The binder covers a largely helical surface of a metal-dependent phosphohydrolase from Microscilla. Hydrophobic side chains from the target's helices run across this surface, with charged residues and stretches of loop around them. The binder is a 67-residue miniprotein that lays two helices against it.

Target sequence: MSDKMIDMPALFKALEFSAFKHKDQRRKGPQNIPYINHPIQVAHVLIETGQAYNTNLLIAAILHDTIEDTDTTEEEIKQVFGENVAALVMEVTDDKNLFWEARKQLQIEKSPFASYDAKLLKLADKICNVRDLVINPPDKWSLDRKLEYLQWASDVIAGIRGVNQPMEDLFDEWIYKAKAYYKMS

Starting binder sequence: MPPLSPEALREIARALIELIAERFESVLRERADDDDDDDADDAIESIIDLIRELFRAYRRLRSESSQ

In silico complex, binder last:
């Protein structure tokens, strides 16, 4: 996009902040892995595959589950990292007051209207989650739930197509691998 | 030393994220062999220490390049 310089001090601050927040909070998701690993993998996909070096995007990727999974608040992120980072994190944070089915449907409906950076973040997040269904599958999920996730992720990503072709290709590759992996059951 | 170019900063950011991701992969492999939650906390602290060490190294590099 632009030749803007990466704010490396802010990036280091985000990495330390995220690691500290996840150290103080037990993982709250259904998966039994250290949570800080996921945001790091998301940032890695953005850089390696997406060549997306926007500082706010990278920071938001590193922080994107801190509100959902720790005691971190939107106001804390805003104060430490600024309004643009906080707004981007909020774009990718689900409303937990909604039932699971409603949250899934809302992500499909909202994805075409997400900001450019939120679309990149959503795509990187889904790549990592689909890959994890192959590499580190959740112990408690049935086969049907895993297959349902693959279809839902594909439906969400359909709304953001055109945003980054190398990342879209990587998502398609992992969807294919995951479907092949689970058809061999 | 000359100031860091945007391209150099992008490569440093890439290397930083990759190094941390690789450290996590190593920690996860060791944790798969040991299910103790105390070991998981120690592993996370090791990652925090790495981040802090790399930040100190970056600040030294930045100080030299800004002269």
């Amino acid at each position: 996009m632009s030749d803007k310089m990466i704010d490396m001090p802010a990036l280091f601050k985000a990495l330390e902040f995220s690691a500290f927040k996840h150290k103080d909070q037990r993982r709250k998701g259904p998966q039994n892995i250290p949570y800080i690993n996921h945001p790091i993998q998301v940032a890695h996909v953005l850089i390696e595959t997406g060549q997306a070096y926007n500082t706010n995007l990278l920071i938001a990727a590193i922080l994107h589950d801190t509100i959902e999974d720790t005691d971190t608040t939107e106001e804390e992120i805003k104060q430490v990292f600024g309004e643009n980072v906080a707004a981007l994190v909020m774009e990718v944070t689900d409303d937990k007051n909604l039932f699971w089915e409603a949250r899934k449907q809302l992500q499909i409906e909202k994805s075409p209207f997400a900001s450019y950076d939120a679309k990149l973040l959503k795509l990187a997040d889904k790549i990592c989650n689909v890959r994890d269904l192959v590499i580190n599958p959740p112990d408690k999920w049935s086969l049907d739930r895993k297959l349902e996730y693959l279809q839902w992720a594909s439906d969400v990503i359909a709304g953001i197509r055109g945003v980054n072709q190398p990342m879209e290709d990587l998502f398609d590759e992992w969807i294919y691998k995951a479907k092949a992996y689970y058809k061999m059951s | 030393m000359p100031p860091l170019s945007p391209e150099a900063l992008r490569e440093i950011a890439r290397a930083l994220i990759e190094l941390i991701a690789e450290r996590f992969e190593s920690v996860l492999r060791e944790r798969a062999d040991d299910d103790d939650d105390d070991d998981a906390d120690d592993a996370i602290e090791s990652i925090i220490d790495l981040i802090r060490e790399l930040f100190r190294a970056y600040r030294r590099l930045r100080s030299e390049s800004s002269q």

The structures and binding effects described here all come from computation, and none from experiment. Each step mutates the template, meaning the best design so far, and is compared with it.

## Step 1: R14Q

What happens when R14, on the binder's first helix, becomes glutamine? Predicted binding is far weaker. The arginine packs against the target's I47 and E48, forms a salt bridge with E48 and hydrogen bonds to Y53. Glutamine is shorter and neutral, and the variant cannot be placed on the target with confidence. Arginine's charge and reach probably both matter here. The template keeps R14.

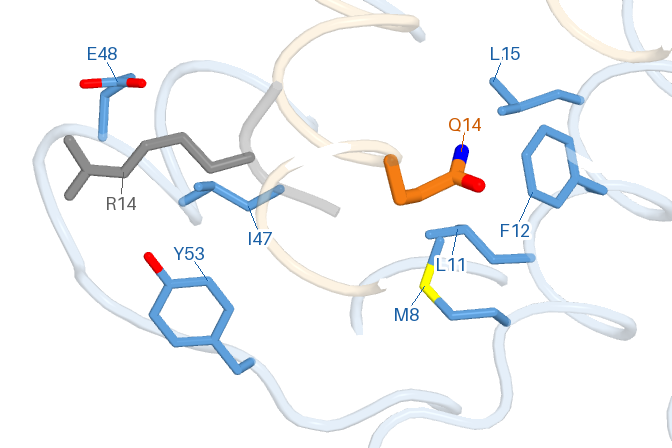
R14Q laid onto the earlier design's pose near the target's I47, E48 and Y53, with the old side chain in gray, the new one in orange and target residues in blue. Each close-up shows one of several predicted models, with close polar atoms joined by dashes; the text goes by what most predictions agree on, which may be fewer bonds.

## Step 2: L9N

How does the binder fare with asparagine in place of L9, early in the first helix? L9N makes predicted binding stronger. Leucine packs only against the target's M5. Asparagine keeps that contact, adds one with the target's I6 and hydrogen bonds to the I6 backbone. Loops often leave backbone groups free to pair with a small amide, which may explain the gain even though the binder's L16 and I17 lose touch with the target's L15. N9 enters the template.

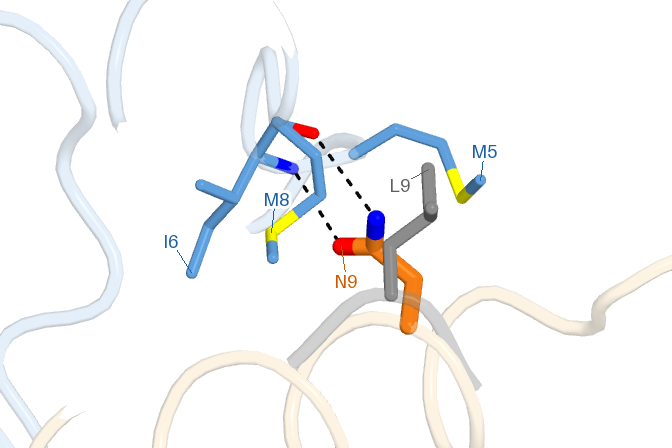
L9N with the target's M5, I6 and M8.

## Step 3: E45Q

What does removing a charge from the second helix, through E45Q, do? Predicted binding is essentially unchanged. The binder's glutamate packs against the target's K23 and forms a salt bridge with it, whereas glutamine finds no lasting partner. This pair seems to contribute little, as is common for salt bridges open to water. E45 stays.

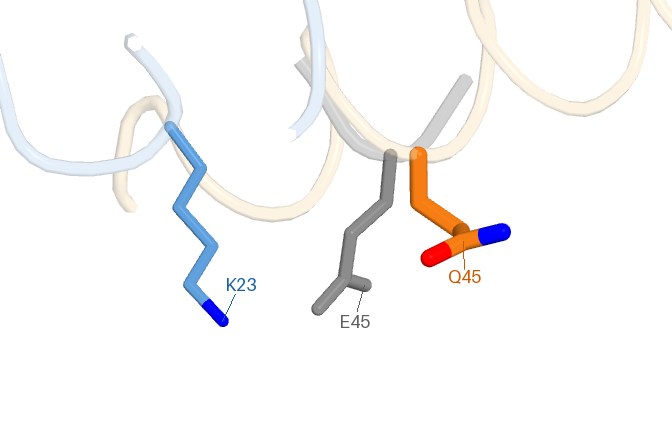
E45Q with the target's K23.

## Step 4: F55V

Can valine stand in for F55, farther along the second helix? With F55V, predicted binding is weaker. The phenylalanine touches the target's P9 and F12, while valine reaches only F12. The binder's I48 and R52 also lose their packing against the target's A19 and E16, respectively. A short, branched side chain probably gives up reach without offering anything in return, and it is less suited to a helix. The template retains F55.

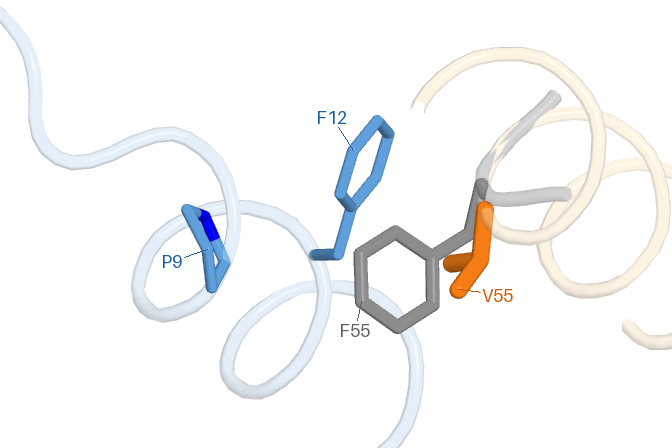
F55V with the target's P9 and F12.

## Step 5: I44L

Does it matter if I44, on the second helix, becomes its isomer leucine? Predicted binding comes out stronger. In the template, isoleucine lies against the target's K23 and I36; leucine lies against K23 and P34. The binder's F24 and L28 also gain contacts in that loop, with the target's P34 and I33, respectively. Moving the branch one carbon outward may let both helices settle against the loop. I44L is carried forward.

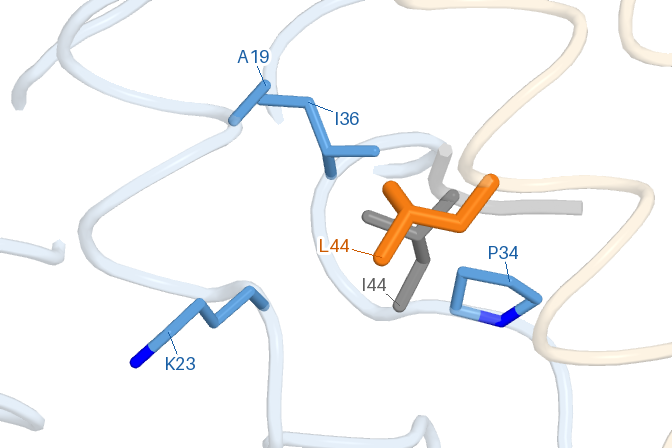
I44L with the target's A19, K23, P34 and I36.

## Step 6: I12S and F24T

What follows when I12S and F24T put small polar residues into the first helix? Together they leave predicted binding much weaker. The binder's I12 only grazes the target's M8, while its F24 packs against the target's P34, I36, N37 and I40. The double mutant has no reliable docked position, and this step alone cannot divide the loss between the mutations. Neither is kept.

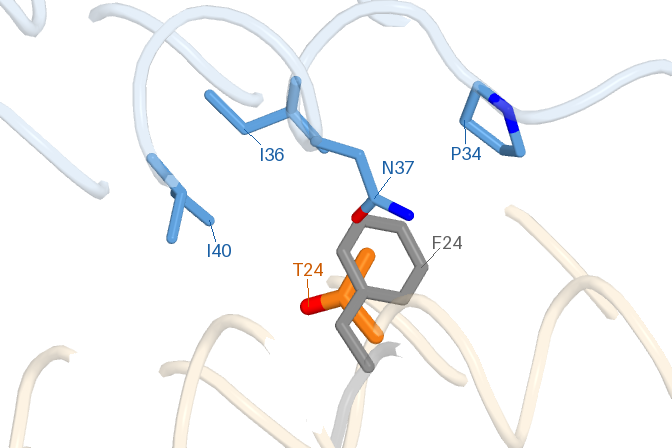
F24T with the target's P34, I36, N37 and I40.

## Step 7: F24Y

What is the effect of adding a hydroxyl to the binder's ring at 24, through F24Y? Predicted binding becomes far weaker. Tyrosine still packs against the target's I36, N37 and I40, and it hydrogen bonds to the backbone of I36 and N37. However, both it and the binder's L44 lose contact with the target's P34, and the binder's D41 loses a salt bridge to the target's R26. Accommodating the hydroxyl may shift the binder at a cost the new hydrogen bonds cannot repay. F24 remains.

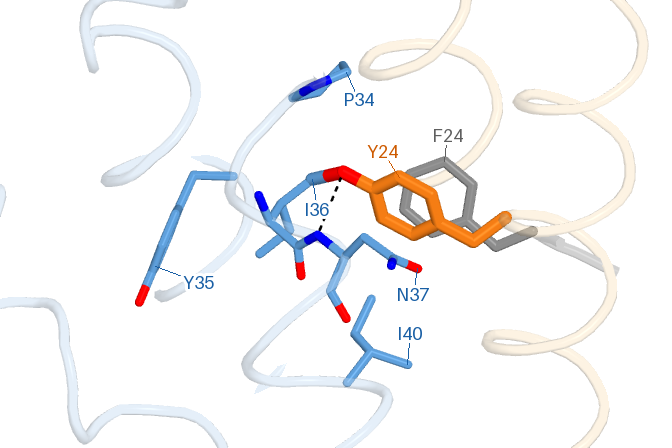
F24Y with the target's P34, Y35, I36, N37 and I40.

## Step 8: I51V

How does trimming one carbon from the second helix, with I51V, play out? The result is much weaker predicted binding. Isoleucine touches the target's F12 and L15, but valine touches only L15. The shorter side chain probably leaves a gap in the hydrophobic middle of the interface, where close fit counts for a lot. The template keeps I51.

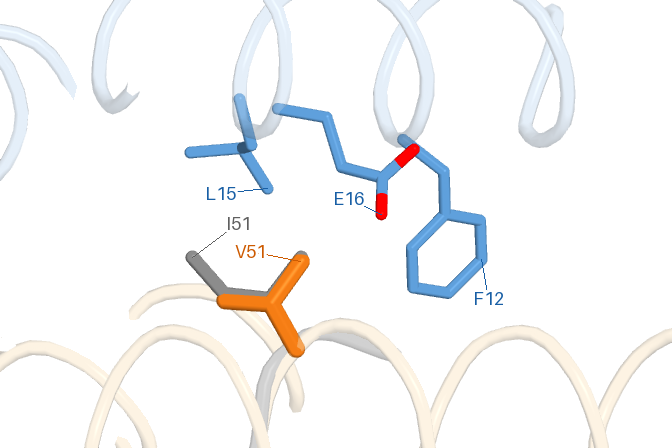
I51V with the target's F12, L15 and E16.

## Step 9: N9Y

What if the binder's N9 grows into a tyrosine? N9Y gives far weaker predicted binding. Asparagine fits against the target's M5 and I6 and bonds to the I6 backbone, whereas the tyrosine variant yields no trustworthy complex. The ring is probably too bulky for this spot and cannot reproduce the amide's short hydrogen bond. N9 stays.

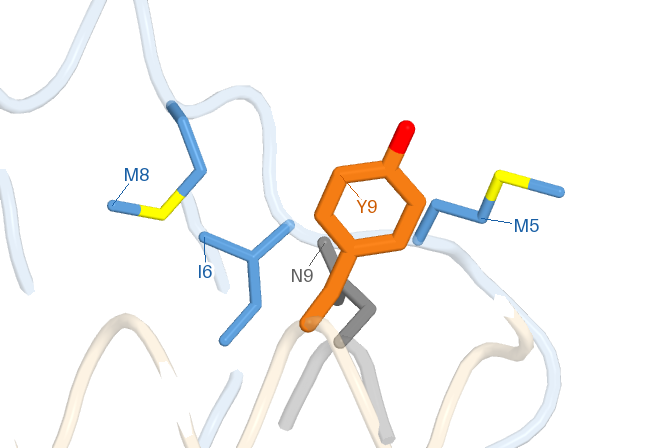
N9Y with the target's M5, I6 and M8.

## Step 10: L44K

How does lysine do in place of the binder's L44? Predicted binding is weaker by a wide margin. Leucine packs against the target's K23 and P34. Lysine keeps P34 but moves up against the target's R26, bringing like charges together, and the salt bridge from the binder's D41 to R26 disappears. Repulsion in this positive patch is a likely cause. L44 is retained.

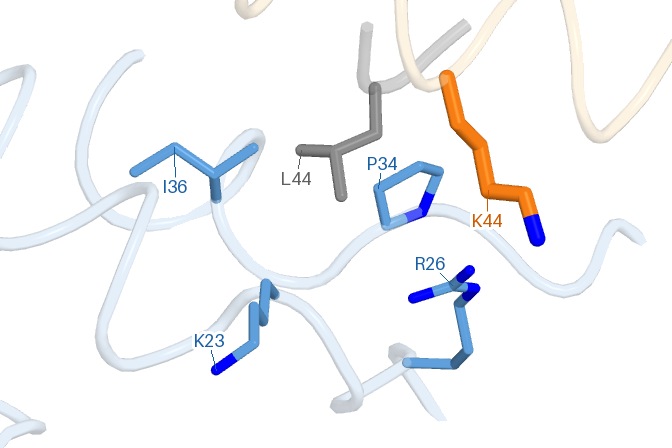
L44K with the target's K23, R26, P34 and I36.

## Step 11: F24Y and L54F

What comes of pairing F24Y with L54F on the second helix? The pair makes predicted binding much weaker. This time the tyrosine touches the target's P34 and N37, giving up phenylalanine's contacts with I36 and I40. At binder position 54, the new ring packs against the target's F12, just as leucine does. F24Y alone already brings a large loss, so little can be concluded about L54F except that it provides no rescue. The template is unchanged.

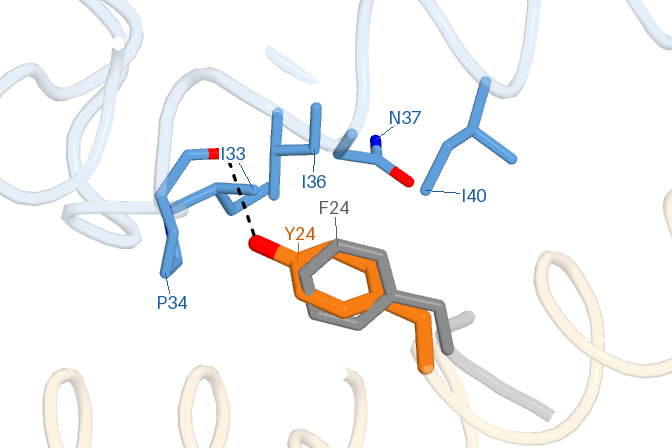
F24Y with the target's I33, P34, I36, N37 and I40.

## Step 12: L54Q and Y58T

Where do L54Q and Y58T, toward the end of the second helix, leave the design? Its predicted binding is far weaker. In the template, L54 rests on the target's F12 and Y58 on the target's M8. With glutamine and threonine there, no convincing bound arrangement emerges. Losing nonpolar cover over this patch is a plausible reason, though the two effects cannot be separated. Both mutations are dropped.

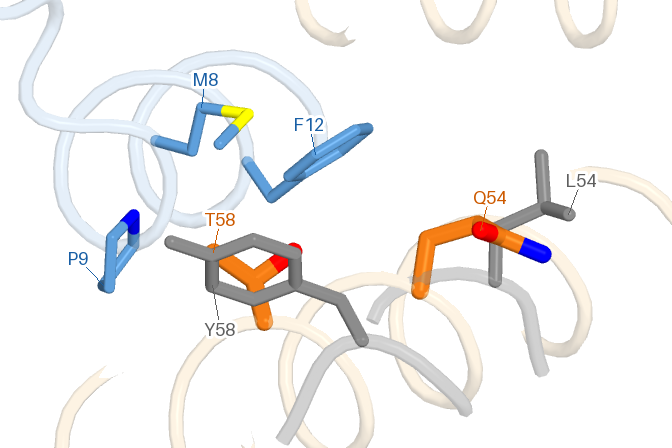
Y58T and L54Q with the target's M8, P9 and F12.

## Step 13: F24T

What does F24T do by itself? Predicted binding stays about the same. Threonine keeps contact with the target's N37 and I40 while losing P34 and I36, and the backbone of the binder's A21 gains a hydrogen bond to the target's Q41. The ring therefore appears dispensable. This points to I12S, alone or in combination, as the source of the loss in step 6. The slight target contact of the binder's I12 does not explain that, but it may support the binder's own fold. The template keeps F24.

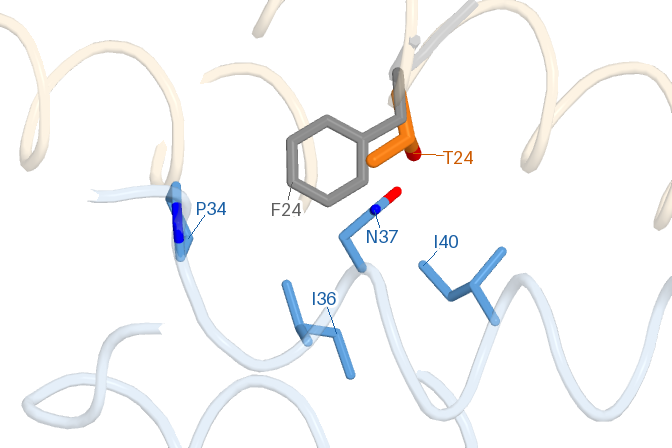
F24T with the target's P34, I36, N37 and I40.

## Step 14: A21L and F55K

How do A21L on the first helix and F55K on the second work together? They yield stronger predicted binding. Alanine touches only the target's H44, while leucine extends across I40, Q41 and H44. At binder position 55, lysine gives up the target's P9 but keeps F12, and it adds packing and a salt bridge with the target's E16. Unlike valine, it is long enough to lie along a ring and reach a charge beyond. Either mutation, or both, could account for the gain, and both join the template.

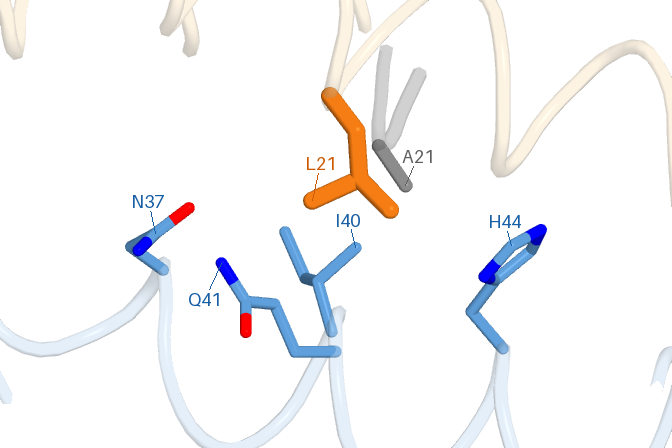
A21L with the target's N37, I40, Q41 and H44.

## Step 15: A13Y

What happens when the binder's A13, on the first helix, becomes tyrosine? Predicted binding is much weaker. Alanine sits against the target's I6 and M8, and the tyrosine variant has no dependable placement. Where a methyl group already reaches the target, a large ring probably pushes the partners apart. A13 stays.

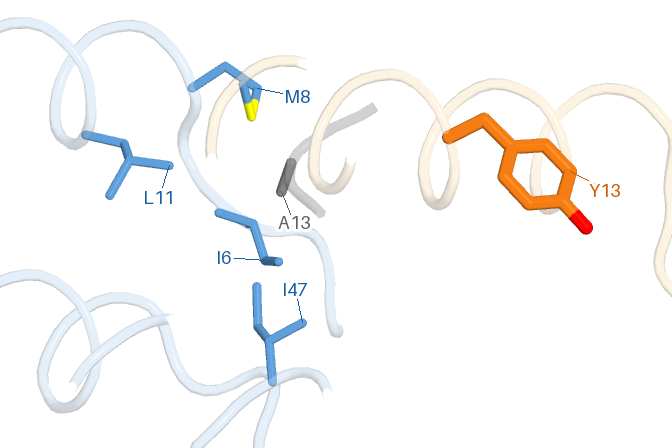
A13Y laid onto the earlier design's pose, with the target's I6, M8, L11 and I47.

## The resulting design

The best design is the one from step 14, carrying L9N, A21L, I44L and F55K. Its predicted binding is far stronger than that of the starting design, and its interface is modelled with confidence.

Final binder sequence: MPPLSPEANREIARALIELILERFESVLRERADDDDDDDADDALESIIDLIRELKRAYRRLRSESSQ

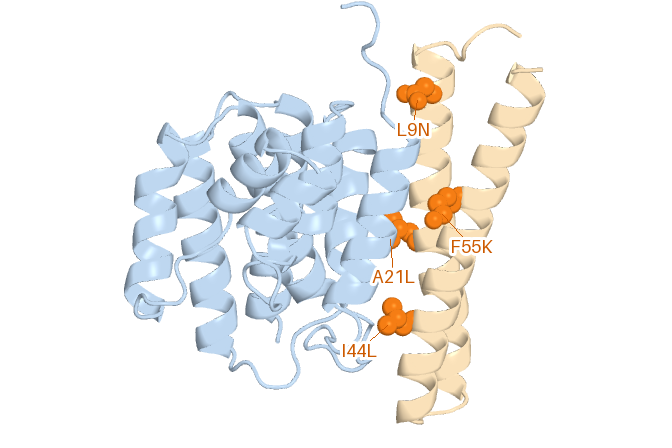
The whole final complex, with the target in pale blue, the binder in pale orange and the side chains that differ from the start as orange spheres.

## What this target wants

On the binder's first helix, the predictions favor asparagine at 9 to pair with the target's I6 backbone, a small residue at 13, and arginine at 14 facing the target's E48. Isoleucine at 12 is best left in place. Position 24 accepts phenylalanine or threonine.

On the second helix, they favor leucine at 44 against the target's K23 and P34, isoleucine at 51 by the target's L15, and sizeable nonpolar or aromatic side chains at 54 and 58 over the target's F12 and M8. Leucine at binder position 21, spanning the target's I40 to H44, and lysine at 55, reaching the target's E16, are favored as a pair. The binder's charge at 45 appears optional.

The predictions argue against tyrosine at binder positions 9, 13 and 24, valine at 51 and 55, glutamine at 14, and a positive charge at 44 beside the target's R26.